Q: The target is the universal bacterial protein YeaZ: MIVLCLDTSMQYLVLGLMNEKQVLAKVQKEIPKRQSEEVFVELNHLLDMANLEVNDIEAVVVTNGPGSYTGVRIALTIAKVLASLRKIPFYTVSSLQLLAGKNSGQVILDARGKRVYTAIYEQGNLIGEETIQPIDQLNREIKLIGDVHLINQEKSTLDLVQHFYDLKDKWILQEDVDHVKPNYLKANEAYLIK

The starting minibinder is: MFPKKAFKILESLAKQGGGAKEILRELFREFLREYFPEDDDDDDDDDFEAFVIIMAEFLAFLFSRAPKKFTTSDVEEDLFEAFEKFFKAFRQFR

Folding the sequences together gives this model.
Amino acid sequence: MIVLCLDTSMQYLVLGLMNEKQVLAKVQKEIPKRQSEEVFVELNHLLDMANLEVNDIEAVVVTNGPGSYTGVRIALTIAKVLASLRKIPFYTVSSLQLLAGKNSGQVILDARGKRVYTAIYEQGNLIGEETIQPIDQLNREIKLIGDVHLINQEKSTLDLVQHFYDLKDKWILQEDVDHVKPNYLKANEAYLIK
Amino acid sequence: MFPKKAFKILESLAKQGGGAKEILRELFREFLREYFPEDDDDDDDDDFEAFVIIMAEFLAFLFSRAPKKFTTSDVEEDLFEAFEKFFKAFRQFR
């Protein structure tokens, strides 16, 4: 089963193609200024690298947030429309879960305004809830994953397509594609004012 | 409802290539303005423009990857469904 994975919710444009056994092709690059256009340039590139066509895609997995307001909507809209047109399974995974992969630690993702989206994972299992916390209240004594540069730690590049692949047992099948919405963790008005 | 004439125009423009994308964007921009008037106090112009671009680029992407013989009523039905799904998604994100 060939799966397309997409994430545009964070600082990277992430596109991947995979089957049951391996990642077939991947793109992960810093989000360009014209993300809405670049997604399709890179999607064409991804399909060419794998020597696949749109009709070969048999499922889609996409992050539904939290993350950049516009960014979450880009990948989610593309994935919803593609799944509806192709009549293929539609899966979601949280952006924080994607950052964690199957690792243990506290994931942090820049939420602007000196805050982070955050969640604690134990071998990829969510402990408690996804929340928003002030950066200055973070416990720096535990392993932090993601936007660790916000606390002056050196940020390593995560292989997010590999994380999508590792998380196959955590993908959430969405049977009602039309009603899937972004997970903002903030009120919509708070997003738009900022 | 999306007019069937608009589908035929979009199909023809998508087959013509690069310059057609700007015409698609303008067509979608005007169409979305008609269906979603600018009375949304919290909407960002960047969000509206991003959605117009996504819609136009996605349709152009589908046309560029469709087989040449893929030109029957099945194509028109798929594009019509895609457009309706884009509209539904756009309404949910506002």

A: Every structure and outcome here is computed, with no affinity measured.

Q: Binder F61 rests against target F40, L43, N44, L47 and V54. Does F61H make a better binder?

A: No, it is predicted to be worse. No reliable pose emerges; histidine is probably too polar for this largely hydrophobic patch.

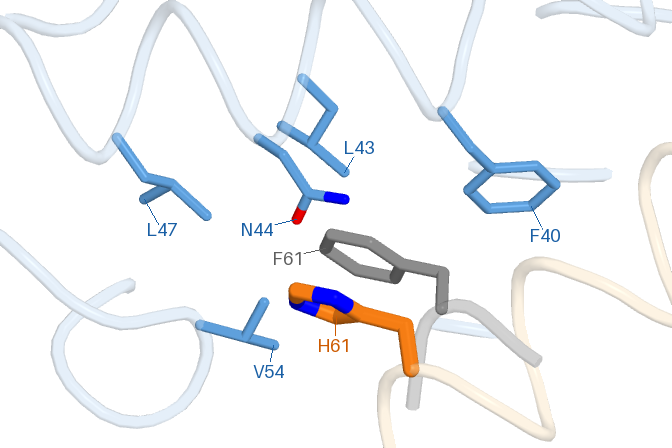
F61H near target F40, L43 and L47, with the old side chain gray, the new orange and target residues blue. Here and below, any dashes link polar atoms that lie close in one sampled model; the discussion ignores those that don't recur across predictions.

Q: Binder D42 has no steady contact, while I54 meets target S36, F40 and I74. Does D42N/I54L make association less stable?

A: No, predicted stability is about the same, so the template stays. N42 also lacks steady contact, and L54 keeps the same partners, as suits a similar hydrophobic side chain.

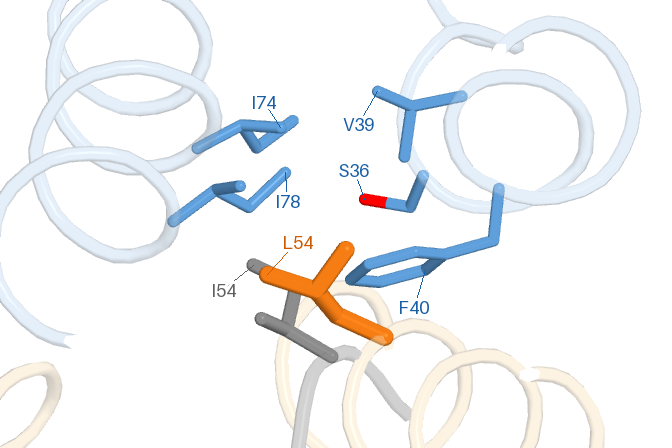
I54L near target S36, F40 and I74.

Q: Binder R65 forms salt bridges with target D48 and E53 and hydrogen-bonds to N44; binder Q92 hydrogen-bonds to target K80 and the D178 backbone. Assess whether R65V/Q92K damages binding.

A: It does; predicted binding suffers, with no dependable pose. Valine cannot form salt bridges, and lysine may repel target K80, so either could be responsible.

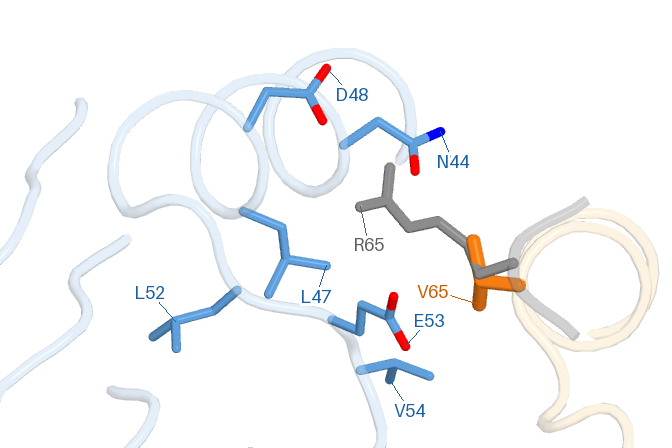
R65V near target N44, D48 and E53.

Q: Binder I54 touches target S36, F40 and I74, and binder F58 touches target F40, V81 and L82. Will I54S/F58Y bind worse?

A: Yes, worse in the prediction, and its placement is uncertain. Serine gives up nonpolar surface, while tyrosine may bury an unpaired hydroxyl.

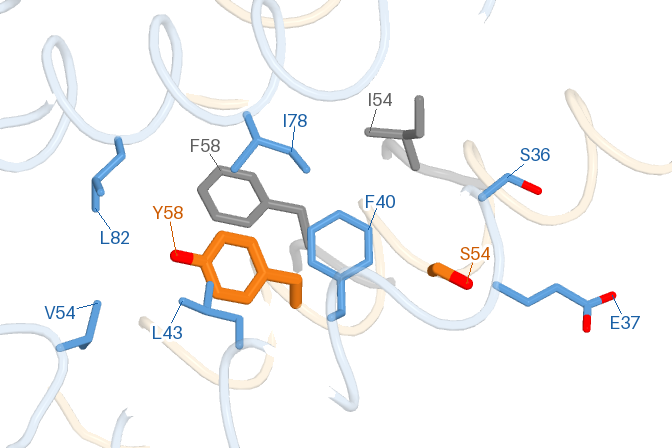
I54S/F58Y near target S36, F40 and L82.

Q: Binder A50 grazes target S36 and T70; binder E57 lies against target F40 and the like-charged E37. Does A50T/E57F help or harm?

A: It harms predicted binding, leaving no trustworthy pose. Removing a charge repulsion is not enough, perhaps because one of the larger side chains crowds the interface.

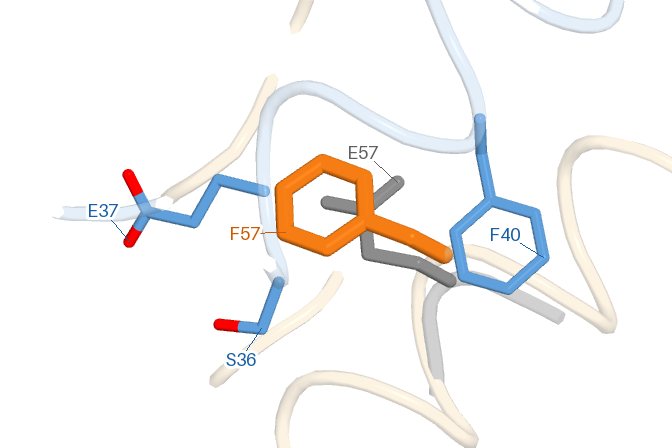
E57F near target S36, E37 and F40.

Q: Binder F58 and F61 share target F40, and also reach V81 and L47 respectively. Say whether F58V/F61Y raises binding.

A: It doesn't; it lowers predicted binding, and the pose is unresolved. Valine may leave a gap, and tyrosine, like histidine earlier, brings polarity to a greasy surface.

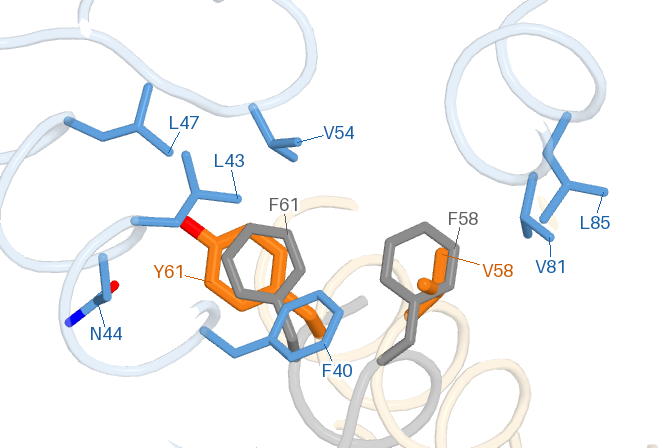
F58V/F61Y near target F40, L47 and V81.

Q: Binder D47 touches target Y69, hydrogen-bonds to T70 and forms a salt bridge with R73. Binder I54 meets target S36, F40 and I74. Does D47L/I54T make a better binder?

A: Yes, far better by prediction, and it becomes the template. Binder L47 nestles against target Y69, T70 and R73, while T54 hydrogen-bonds to target S36 and touches I78. Binder A50 gains a backbone hydrogen bond to S36. Leucine plausibly buries more easily than aspartate, and threonine suits a partly polar site, but their shares are unknown.

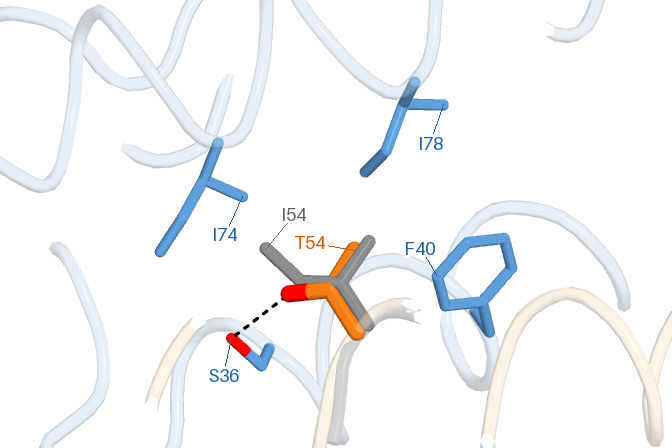
I54T near target S36, F40 and I78.

Q: Binder D44 brushes target Y69, and binder E57 contacts target E37 and F40. Does D44A/E57T make association less stable?

A: Yes, much less stable as modelled, with no reliable pose. Threonine may reach F40 poorly or weaken the binder's helix, though D44A could contribute.

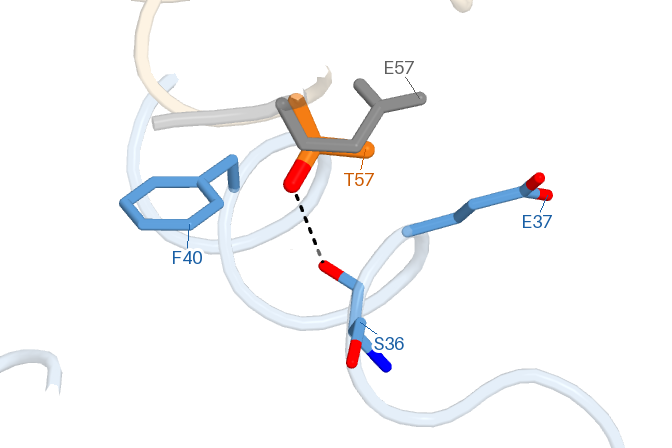
E57T near target S36, E37 and F40.

Q: Binder D46 has no steady partner; binder A50 bonds to target S36 through its backbone and touches I74. Assess whether D46S/A50G damages binding.

A: It does; predicted binding suffers. S46 stays free of steady contact, and G50 only skims S36. Losing the methyl group probably costs both packing and helix stability.

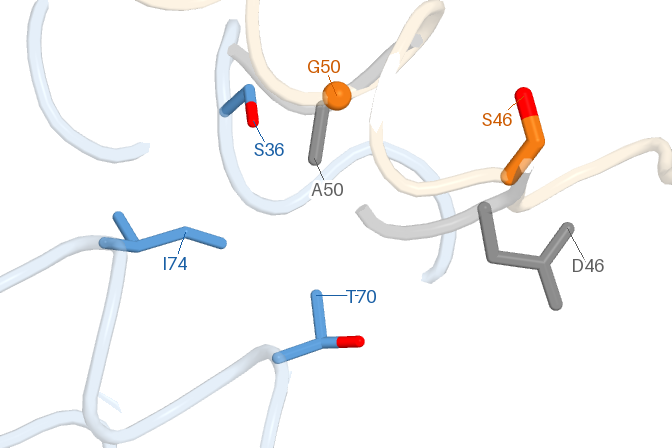
D46S/A50G near target S36, T70 and I74.

Q: Binder Q92 hydrogen-bonds to target K80 and the D178 backbone, and binder F93 lies against target R73, L76, K80 and P182. Will Q92S/F93M bind worse?

A: No, about equally in the prediction, so the template stands. Serine keeps the K80 bond, and methionine keeps phenylalanine's partners, adding a backbone hydrogen bond to R73. An aromatic ring seems optional here.

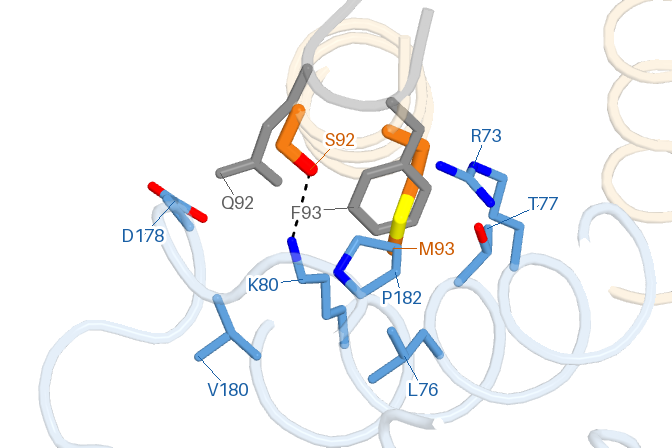
Q92S/F93M near target R73, L76 and K80.

Q: In this template, binder F61 still meets target F40, L43, N44, L47 and V54. Does F61H help or harm now?

A: It harms predicted binding greatly, again without a dependable pose. The gains elsewhere apparently cannot offset a polar ring here.

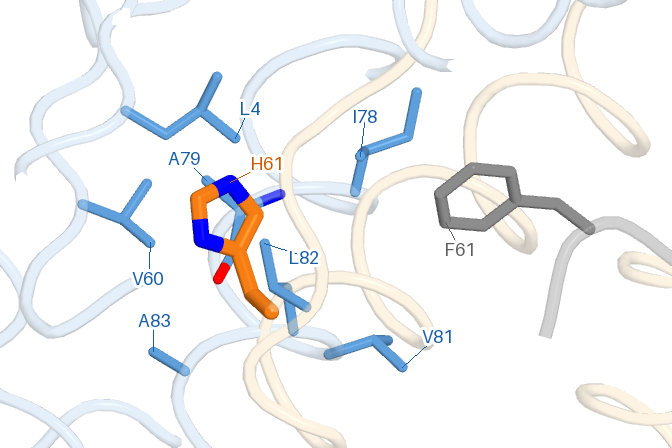
The F61H variant laid onto the earlier design's pose, with target I78, V81 and L82 among the residues drawn.

Q: Binder R25 forms a salt bridge with target E37, and binder Q92 bonds to target K80 and D178. Say whether R25N/Q92W raises binding.

A: It doesn't; predicted binding falls sharply, and placement is uncertain. Tryptophan may be too bulky beside the target's D178 loop, although R25N also removes a charge pair.

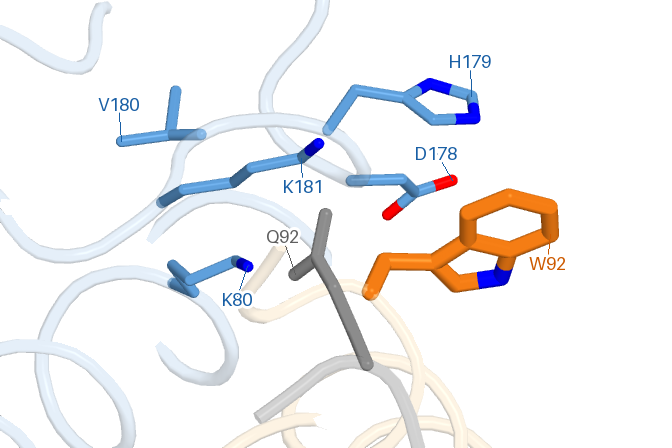
Q92W near target K80, D178 and V180.

Q: Binder K85 touches target V81 and S84 and forms a salt bridge with D178. Does K85L make a better binder?

A: Yes, it is predicted to be far better and becomes the template. The leucine contacts target V81, S84 and L85, and binder L62 now reaches target L85 too. Extending the hydrophobic cluster seems worth more than the salt bridge.

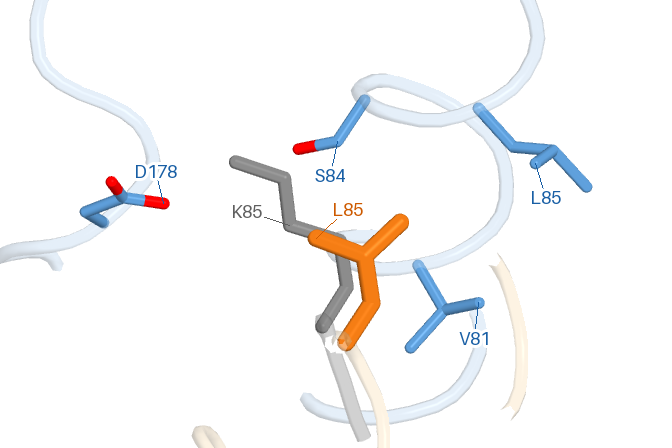
K85L near target V81, S84, L85 and D178.

Q: Binder D43 has no steady contact; binder D78 touches target L85 and pairs with R86. Does D43I/D78Y make association less stable?

A: No, predicted association becomes more stable, and both substitutions enter the template. I43 has no steady partner, while Y78 keeps target L85 and loses the salt bridge. Its ring may cover that leucine better, but the contacts don't settle the cause.

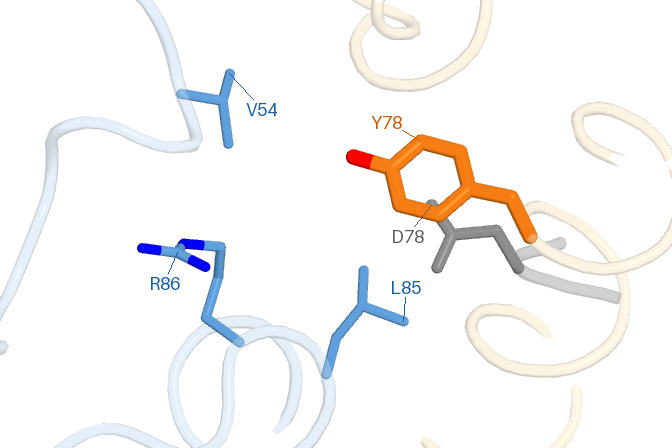
D78Y near target L85 and R86.

Q: Binder A50 meets target S36 and I74; binder Q92 hydrogen-bonds to target K80 and the backbone of V177, D178 and V180. Assess whether A50I/Q92S damages binding.

A: It does; predicted binding suffers badly. I50 touches target T70 and I74 but loses the S36 bond, and binder F51 loses I74. S92 bonds to target K80 and K181. Isoleucine may wedge the helices apart.

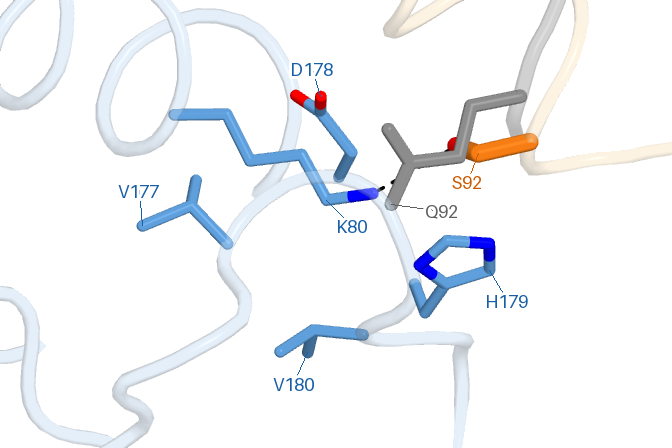
Q92S near target K80, V177 and D178.

Q: With binder Q92 holding those same bonds to target K80 and the loop, will Q92S alone bind worse?

A: No, about equally as computed, and the template keeps Q92. Serine again bonds to K80 and K181, so glutamine's other bonds look dispensable. This points to A50I for the previous round's loss.

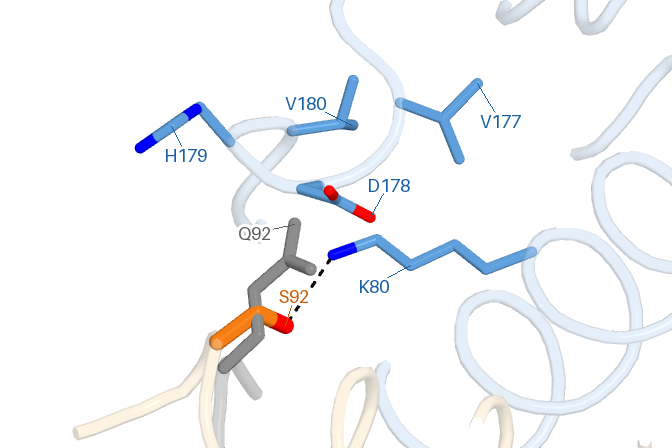
Q92S near target K80, D178 and V180.

Q: Binder F58 contacts target F40, I78, V81 and L82, and binder L85 contacts target V81, S84 and L85. Does F58H/L85H help or harm?

A: It harms predicted binding severely. H58 keeps its neighbours, but binder H85 and L62 both lose target L85. Polar rings probably suit this nonpolar surface poorly, even where contact survives.

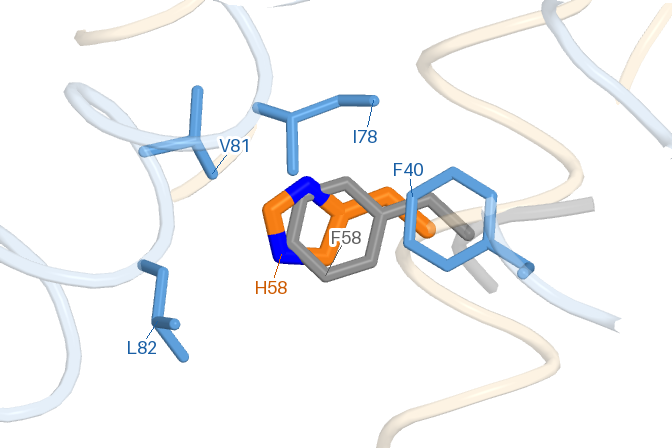
F58H near target F40, I78, V81 and L82.

Q: Which design is best overall?

A: The template carrying D43I/D47L/I54T/D78Y/K85L, predicted to bind far better than the start, with a confidently modelled interface: MFPKKAFKILESLAKQGGGAKEILRELFREFLREYFPEDDDDIDDDLFEAFVITMAEFLAFLFSRAPKKFTTSDVEEYLFEAFELFFKAFRQFR

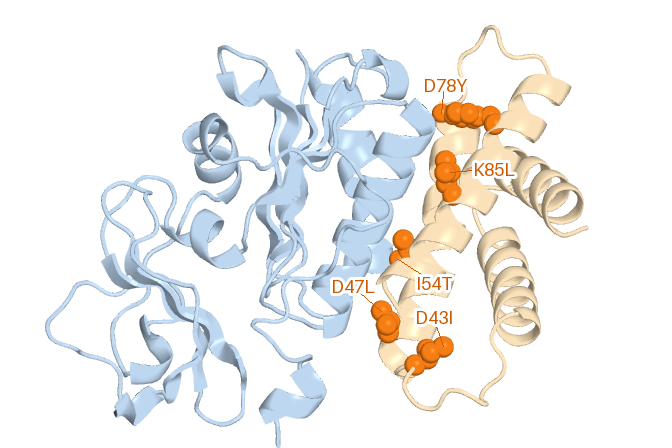
The final complex, with the target pale blue, the binder pale orange and side chains that differ from the start as orange spheres.

Q: What does this target want from a binder?

A: The predictions favor hydrophobic cover for its helices: binder F58 and F61 around target F40, and leucine at binder 85 against target V81 and L85. Binder L47 against target Y69 and R73, T54 bonding to target S36, and Y78 beside target L85 are also favored, though each arrived in a pair.

Binder 50 seems to need alanine's small size. Binder R65, paired with target D48 and E53, and E57, against target F40, look worth keeping, although neither was changed alone. Binder 92 accepts glutamine or serine bonding to target K80, and 93 tolerates methionine as well as phenylalanine.

The predictions disfavor histidine at binder 61 and, less certainly, polar rings at 58 or 85, glycine or branched side chains at 50, and lysine or tryptophan at 92. A salt bridge beside a nonpolar patch can be worth trading for hydrophobic contact.